# Fitting a nanobody to the helices and strands of holo-[acyl-carrier-protein] synthase

This site asks a binder to handle mixed chemistry. On its helices, leucines and an alanine sit among polar and charged residues, while the neighbouring strands offer a glutamate, an arginine and exposed backbone. Covering the greasy parts risks burying a polar group without a partner.

The target is holo-[acyl-carrier-protein] synthase from Actinomycetota, and the binder is a 119-residue nanobody. All structures and outcomes here come from computation, with no affinity ever measured.

Target sequence: MDHAGNIAGIGVDIVSVERIRVAAERSKAFLTRNFSDAELTYCLSQKEKYQHLAARFAAKEAVAKALGAGMKPTQVEVVHGPGGAPLARLSGTLQREHPDKRLFLSLSHDGEYAVAFCVAA

Starting nanobody: EVQLVESGGGLVQPGGSLRLSCAASGRTFDIRTTGWFRQAPGQEREFVALIRLRGSKNDYSDSAKGRFTISRDNAKNTVYLQMNSLKPEDTGVYFCAAYDPDDWFELYWGQGTQVTVSS

This is the structural model for those sequences.
């Protein structure tokens, strides 16, 4: 039995790791505007911190595209799910406007780029 | 200067319990979002648990979920990690990490506290 016909939207985004590094090192406001303290605590603890930041930046964009919604980046928080898999947690007006949406997230990176794919159902 | 200090580590038998503490000292630094991490010899540091300054949900690694509980006492400016049903694979040095609001690009880390689970 296949329920793929219940997809409400999809989104994909690709982000340069180097551009994230430059933005993060240039401006403290870039980090606080785009990431929650929890995301920063996790990402900055990692050896490849800028790849993890880039993946989360891409995830926020992918979620916005999948929902067809404008958003503040901190209204989407990437958290650890079962098995360590990434999940998107919504807050604020974004959460209130999409209370019944299920979000499925996949992240990948290769040193130069990070990509995020989101399915909203 | 802000200092994070972990305490509460020790030697414990499998199935036992420990409560770790992470306290901050310094001028105006309040512990905010705080993560616990652990490192076994020869291994990379791994995420264990995270507590936010605000909000109801804490994050746990798969190995911690159901056995460990992270909590905070704002009056004491202290974060705790209650570890129950300890296993030999929980052995390692446990570190807490938090932001200093005045030093945005670095996490503050404690020196770590050793946890050894062994019969």
């Amino acid at each position: 039995m296949d329920h793929a016909g219940n997809i409400a939207g999809i989104g994909v985004d690709i982000v340069s790791v180097e551009r994230i590094r430059v933005a993060a090192e240039r401006s403290k406001a870039f980090l606080t505007r785009n990431f929650s303290d929890a995301e920063l605590t996790y990402c900055l603890s990692q050896k490849e911190k800028y790849q993890h930041l880039a993946a989360r930046f891409a995830a926020k964009e992918a979620v916005a595209k999948a929902l067809g919604a404008g958003m503040k980046p901190t209204q989407v928080e990437v958290v650890h799910g079962p098995g360590g898999a990434p999940l998107a947690r919504l807050s604020g007006t974004l959460q209130r406007e999409h209370p019944d949406k299920r979000l499925f997230l996949s992240l990948s990176h290769d040193g130069e780029y990070a990509v995020a794919f989101c399915v909203a159902a | 200067e802000v200092q994070l200090v972990e305490s509460g580590g020790g030697l414990v038998q499998p199935g036992g319990s420990l409560r770790l503490s992470c306290a901050a000292s310094g001028r105006t630094f309040d512990i905010r979002t705080t993560g616990w991490f652990r490192q076994a010899p020869g291994q990379e540091r791994e995420f264990v648990a995270l507590i936010r300054l605000r909000g109801s949900k804490n994050d746990y690694s798969d190995s911690a979920k159901g056995r460990f509980t992270i909590s905070r006492d704002n009056a004491k400016n202290t974060v705790y990690l209650q570890m129950n049903s300890l296993k030999p694979e929980d052995t390692g040095v446990y570190f807490c990490a938090a932001y200093d609001p005045d030093d945005w690009f670095e996490l503050y880390w404690g020196q770590g506290t050793q946890v050894t689970v062994s019969s």

Numbering is sequential along each chain, with no antibody scheme. Mutations are always in the binder, and each mutant is built on and compared with the baseline, the best design so far.

At the start, CDR1 meets target D37 and A38, CDR2 reaches E77 and R89 on the strands, and CDR3 lies along the helices. The framework touches target Y42, S45, H80 and G83.

## The surface around target T41

With L50I and A97I together, predicted binding drops sharply. In the baseline, CDR2's L50 rests on target A38 and T41, and CDR3's A97 grazes T41. The mutant has no reliable docked structure. Two β-branched side chains may crowd this spot, but neither mutation can be blamed alone.

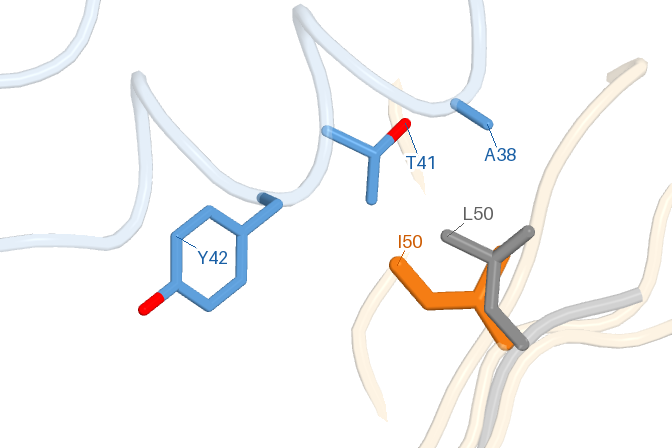
L50I beside target A38, T41 and Y42, with the old side chain gray, the new one orange and target residues blue. Each close-up shows one of several predicted models, with close polar atoms joined by dashes; the discussion ignores those that don't recur across predictions.

For G35N with R52K, the affinity prediction points steeply down. Binder G35 lies just within reach of target T41, and R52 forms a salt bridge with target E77. The mutant cannot be placed confidently. Asparagine may need room that glycine leaves free, or lysine may pair differently from arginine.

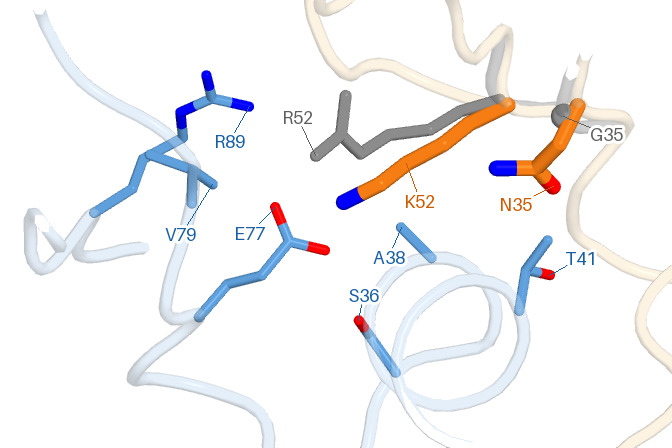
R52K and G35N laid onto the earlier design's pose, with target S36, A38, T41, E77, V79 and R89.

## CDR3 near target K28

I'd call W104N a predicted winner for binding. The tryptophan lies against target K28 and T32, whereas asparagine only brushes K28. Binder F105 loses target A24 and E25, but in CDR1, T33 gains a hydrogen bond to target T41 and R32 settles against D37. My inference is that removing the bulky ring lets the nanobody seat better elsewhere. W104N joins the baseline.

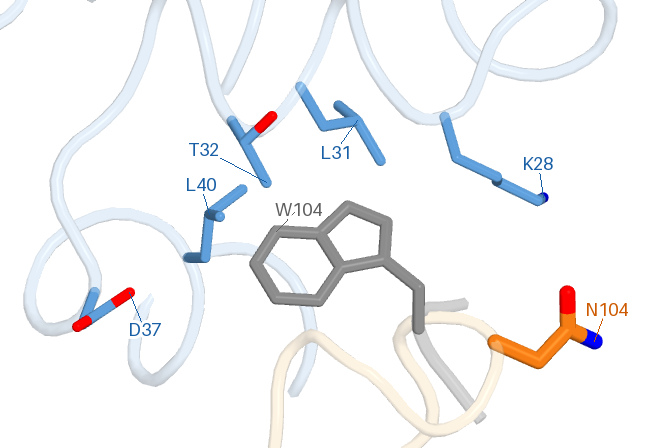
W104N with target K28, L31, T32, D37 and L40.

## The charged contacts of CDR1 and CDR2

Given D59Q, modelled binding falls a long way. Aspartate forms a salt bridge with target R89, while the longer, neutral glutamine rests on target V79 instead. Binder F37 picks up target T41, but T33 loses its hydrogen bond there. Both the charge and the short reach of aspartate probably matter.

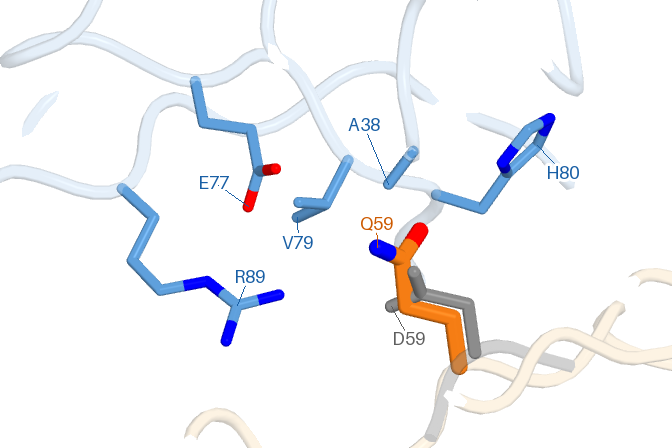
D59Q with target A38, E77, V79, H80 and R89.

R32G sends predicted affinity down. Arginine lies against target D37 and pairs with its charge, and glycine keeps no lasting contact. Binder R52 gains target A38, but the bond from T33 to target T41 goes again. Losing the side chain plausibly loosens CDR1 on the helix.

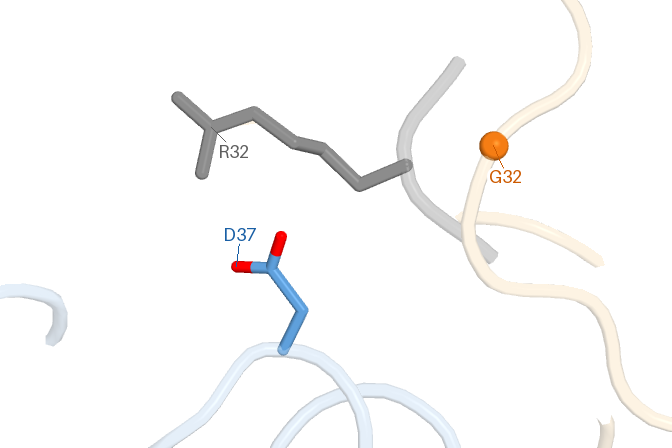
R32G with target D37.

I'd rate R52F a heavy loser in the prediction. Arginine pairs with target E77, although it also sits near the like charge of target R89. With phenylalanine, no dependable complex emerges. A rigid, greasy ring may simply fit poorly between two charged residues.

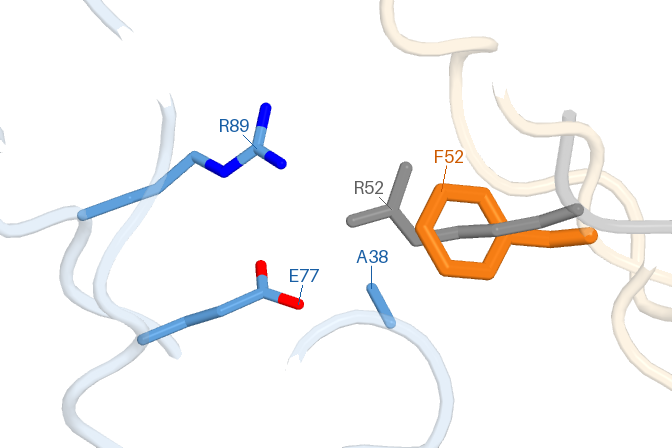
R52F with target A38, E77 and R89.

Computed binding plunges with D59K and N104W. The baseline has D59 paired with target R89 and N104 skimming target K28, while the mutant finds no trustworthy pose. Since W104 is the original residue, this is just the starting design plus D59K. That points to the lysine, whose positive charge would face R89.

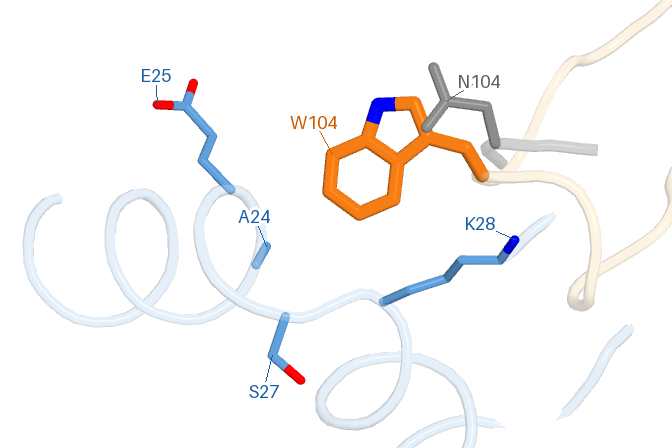
N104W with target A24, E25, S27 and K28.

The forecast for R32F with D102L is much weaker binding. Phenylalanine cannot replace arginine's charge pairing with target D37, and CDR3's D102 has no regular target contact to begin with. The mutant's placement is uncertain, so the contacts cannot apportion the damage.

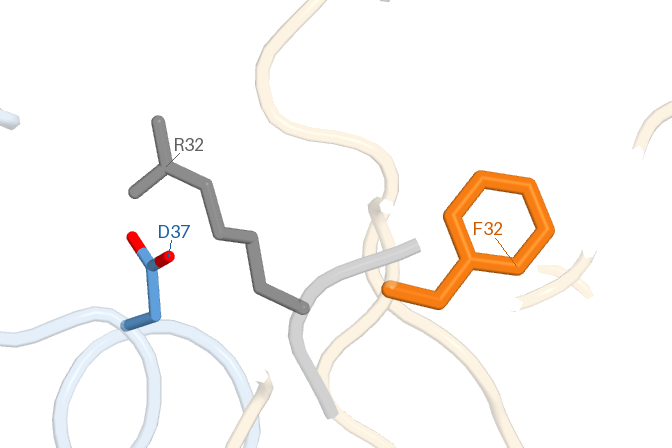
R32F with target D37.

## The helix from target D37 to S45

T33I with P101V is a big predicted loser. Binder T33 touches target D37 and hydrogen-bonds to T41, while P101 just reaches target T32. No convincing pose survives. Isoleucine lacks the hydroxyl, and losing proline could reshape CDR3, so either might be responsible.

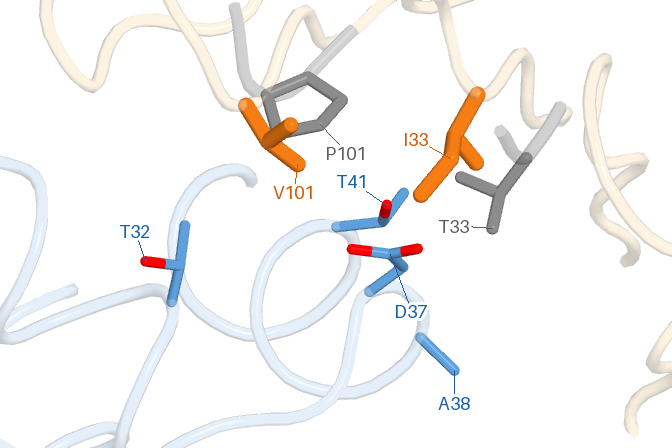
T33I and P101V with target T32, D37, A38 and T41.

Given L107F, predicted binding drops steeply. Leucine covers target L44 and S45, and phenylalanine keeps both and adds T41. However, binder R32 loses target D37, salt bridge included, and T33 loses its bond to T41. The larger ring seems to lever CDR1 away, a reminder that a local gain can cost contacts elsewhere.

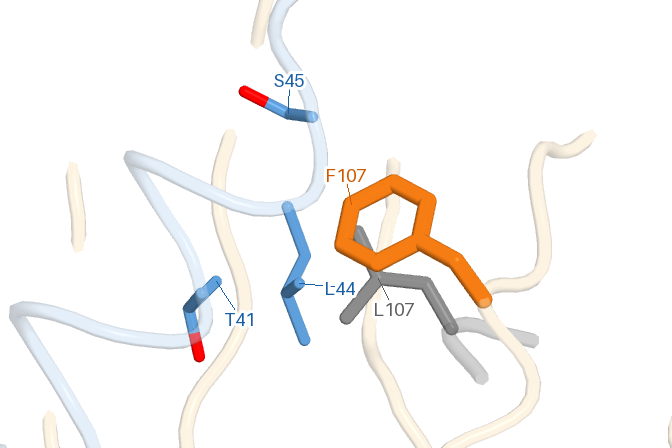
L107F with target T41, L44 and S45.

## The strands and the adjoining helix

For K57Y with D59P, the affinity prediction is down. Lysine rests on target R89, and tyrosine keeps that contact, adds V79 and hydrogen-bonds to the H80 backbone. Proline gives up aspartate's salt bridge with R89 and only grazes H80. Binder Y99 gains a hydrogen bond to target D37, while R32 packs less against D37 and T33 loses its bond to T41. Tyrosine may offset part of the cost of losing aspartate, but neither mutation is tested alone.

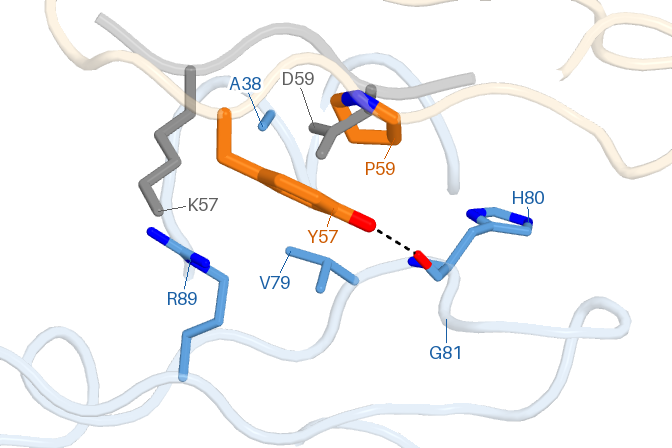
K57Y and D59P with target A38, V79, H80, G81 and R89.

I'd call R52A with Y99H a predicted winner. Alanine has no steady target contact, so both the salt bridge to target E77 and the likely repulsion from R89 disappear. At position 99, tyrosine spans target D37, L40 and L44, while histidine keeps only L40.

The interface also rearranges. Binder K57 gains a backbone hydrogen bond to target R89, D59 reaches V79 and T33 reaches A38. Meanwhile R32 lets go of target D37, and T33 loses its bond to T41, so neither link is indispensable. Smaller side chains may let CDR2 approach the strands more closely, though the credit cannot be split. Both mutations enter the baseline.

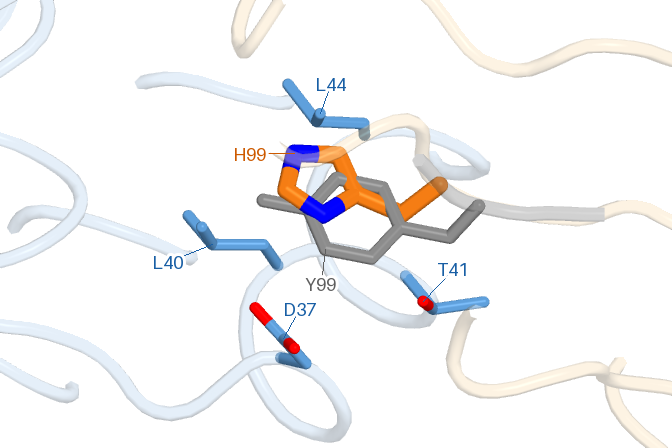
Y99H with target D37, L40, T41 and L44.

With L50F, modelled binding collapses. Leucine now sits on target T41, and the phenylalanine mutant has no credible docked structure. Taken with the earlier isoleucine mutant, this suggests a space particular about side-chain shape.

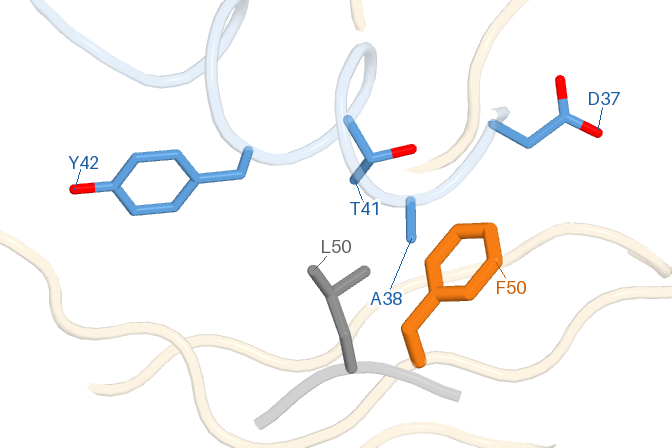
L50F with target D37, A38, T41 and Y42.

## The CDR2 and CDR3 edges

S56T with F105Y lowers the predicted affinity. In this baseline, S56 hydrogen-bonds to target E77, whereas threonine only skims E77 and R89. F105 touches target A24, E25 and L31, and tyrosine shifts to K28, L31 and T32. The lost hydrogen bond is a plausible cause, but so is the displaced ring.

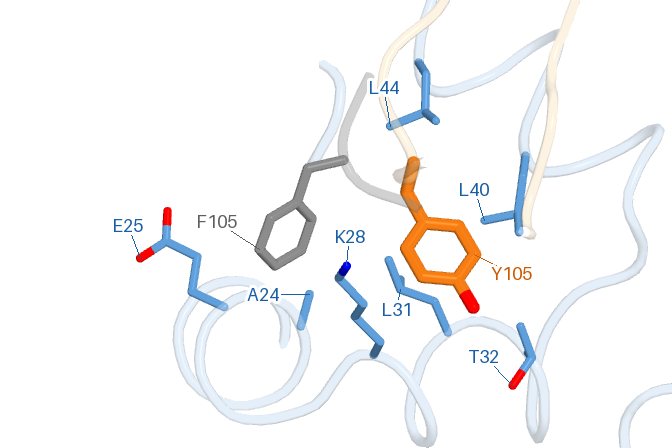
F105Y with target A24, E25, K28, L31, T32, L40 and L44.

I'd mark D59L with N104Y a major predicted loser. By now D59 lies against target V79 and H80, hydrogen-bonding to both the backbone and side chain of H80, and N104 touches target L31. The mutant cannot be docked with confidence. Leucine's side chain makes no hydrogen bonds, and tyrosine returns bulk to position 104, so both are suspects.

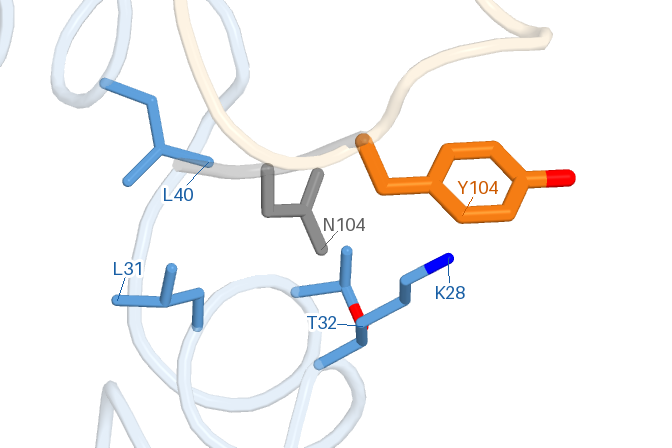
N104Y laid onto the earlier design's pose, with target K28, L31, T32 and L40.

Given N104S, predicted binding stays about level. Asparagine's contact with target L31 disappears, and serine makes no lasting replacement. Binder L50 gains target Y42, while D102 loses a backbone hydrogen bond to target K28. Position 104 apparently needs little direct contact. The baseline keeps asparagine.

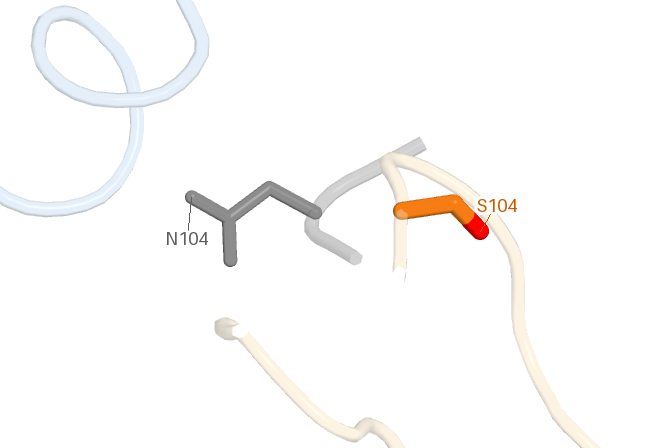
N104S, with the old binder laid onto the new pose and no target residue close enough to draw.

## CDR1 at target D37 and T41

For T33S, the affinity prediction points up. Threonine rests on target D37 and A38, while serine keeps D37 and hydrogen-bonds to T41. Binder R32 regains contact with target D37, and L50 adds Y42. Threonine makes the same hydrogen bond in an earlier baseline, so I infer that dropping the methyl helps the hydroxyl reach T41 in the present pose. T33S is kept.

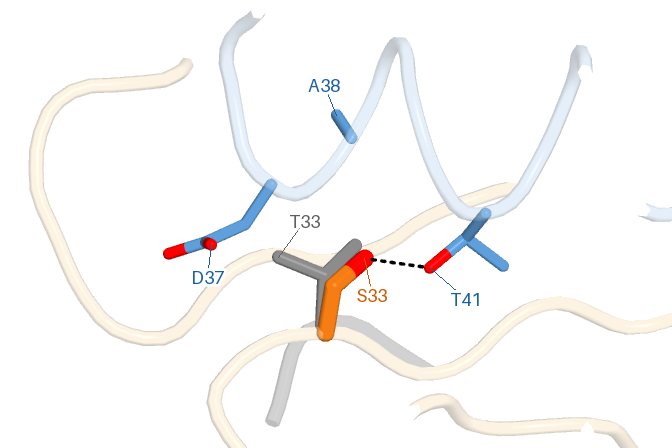
T33S with target D37, A38 and T41.

## What this target wants

The best design carries T33S, R52A, Y99H and N104, the last from W104N. It has a confidently modelled interface and is predicted to bind far better than the start.

Final nanobody: EVQLVESGGGLVQPGGSLRLSCAASGRTFDIRSTGWFRQAPGQEREFVALIALRGSKNDYSDSAKGRFTISRDNAKNTVYLQMNSLKPEDTGVYFCAAHDPDDNFELYWGQGTQVTVSS

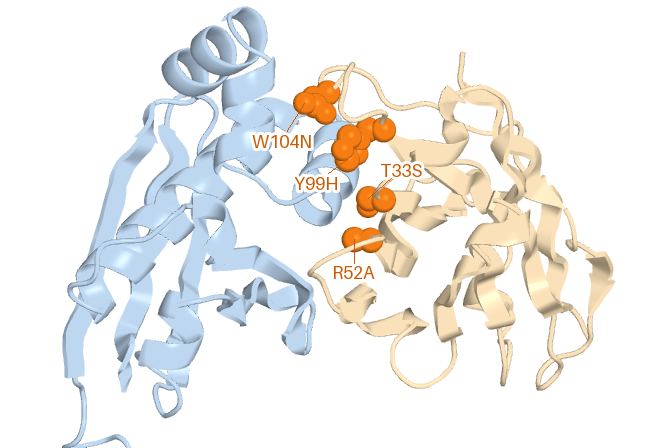
The whole final complex, with the target pale blue, the binder pale orange and side chains that differ from the start as orange spheres.

On the helices, the predictions favor compact polar groups around target D37 and T41. Binder S33 and H99 both touch D37 and hydrogen-bond to T41, with R32 also against D37. Around them, they favor leucine at binder 50, over target T41 and Y42, and at 107, over L44 and S45. Binder F105 covers target L31, while position 104 does well with a small polar residue.

On the strands, the predictions favor short hydrogen-bonding side chains, with binder S56 at target E77 and D59 at H80. Every mutant that replaces D59 fares worse. Binder K57 lies along target R89, and alanine serves at 52, at least alongside H99.

The framework contributes too, although these positions are never varied. Binder F37 and W109 meet target S45, F47 covers Y42 and H80, and D62 and K65 hydrogen-bond to the backbone of G83 and H80, respectively.

The predictions disfavor phenylalanine at binder 50, 52 or 107, tryptophan at 104, glycine at 32 and a positive charge at 59. Overall, they favor modest side chains that let the nanobody sit against the helices and strands at once.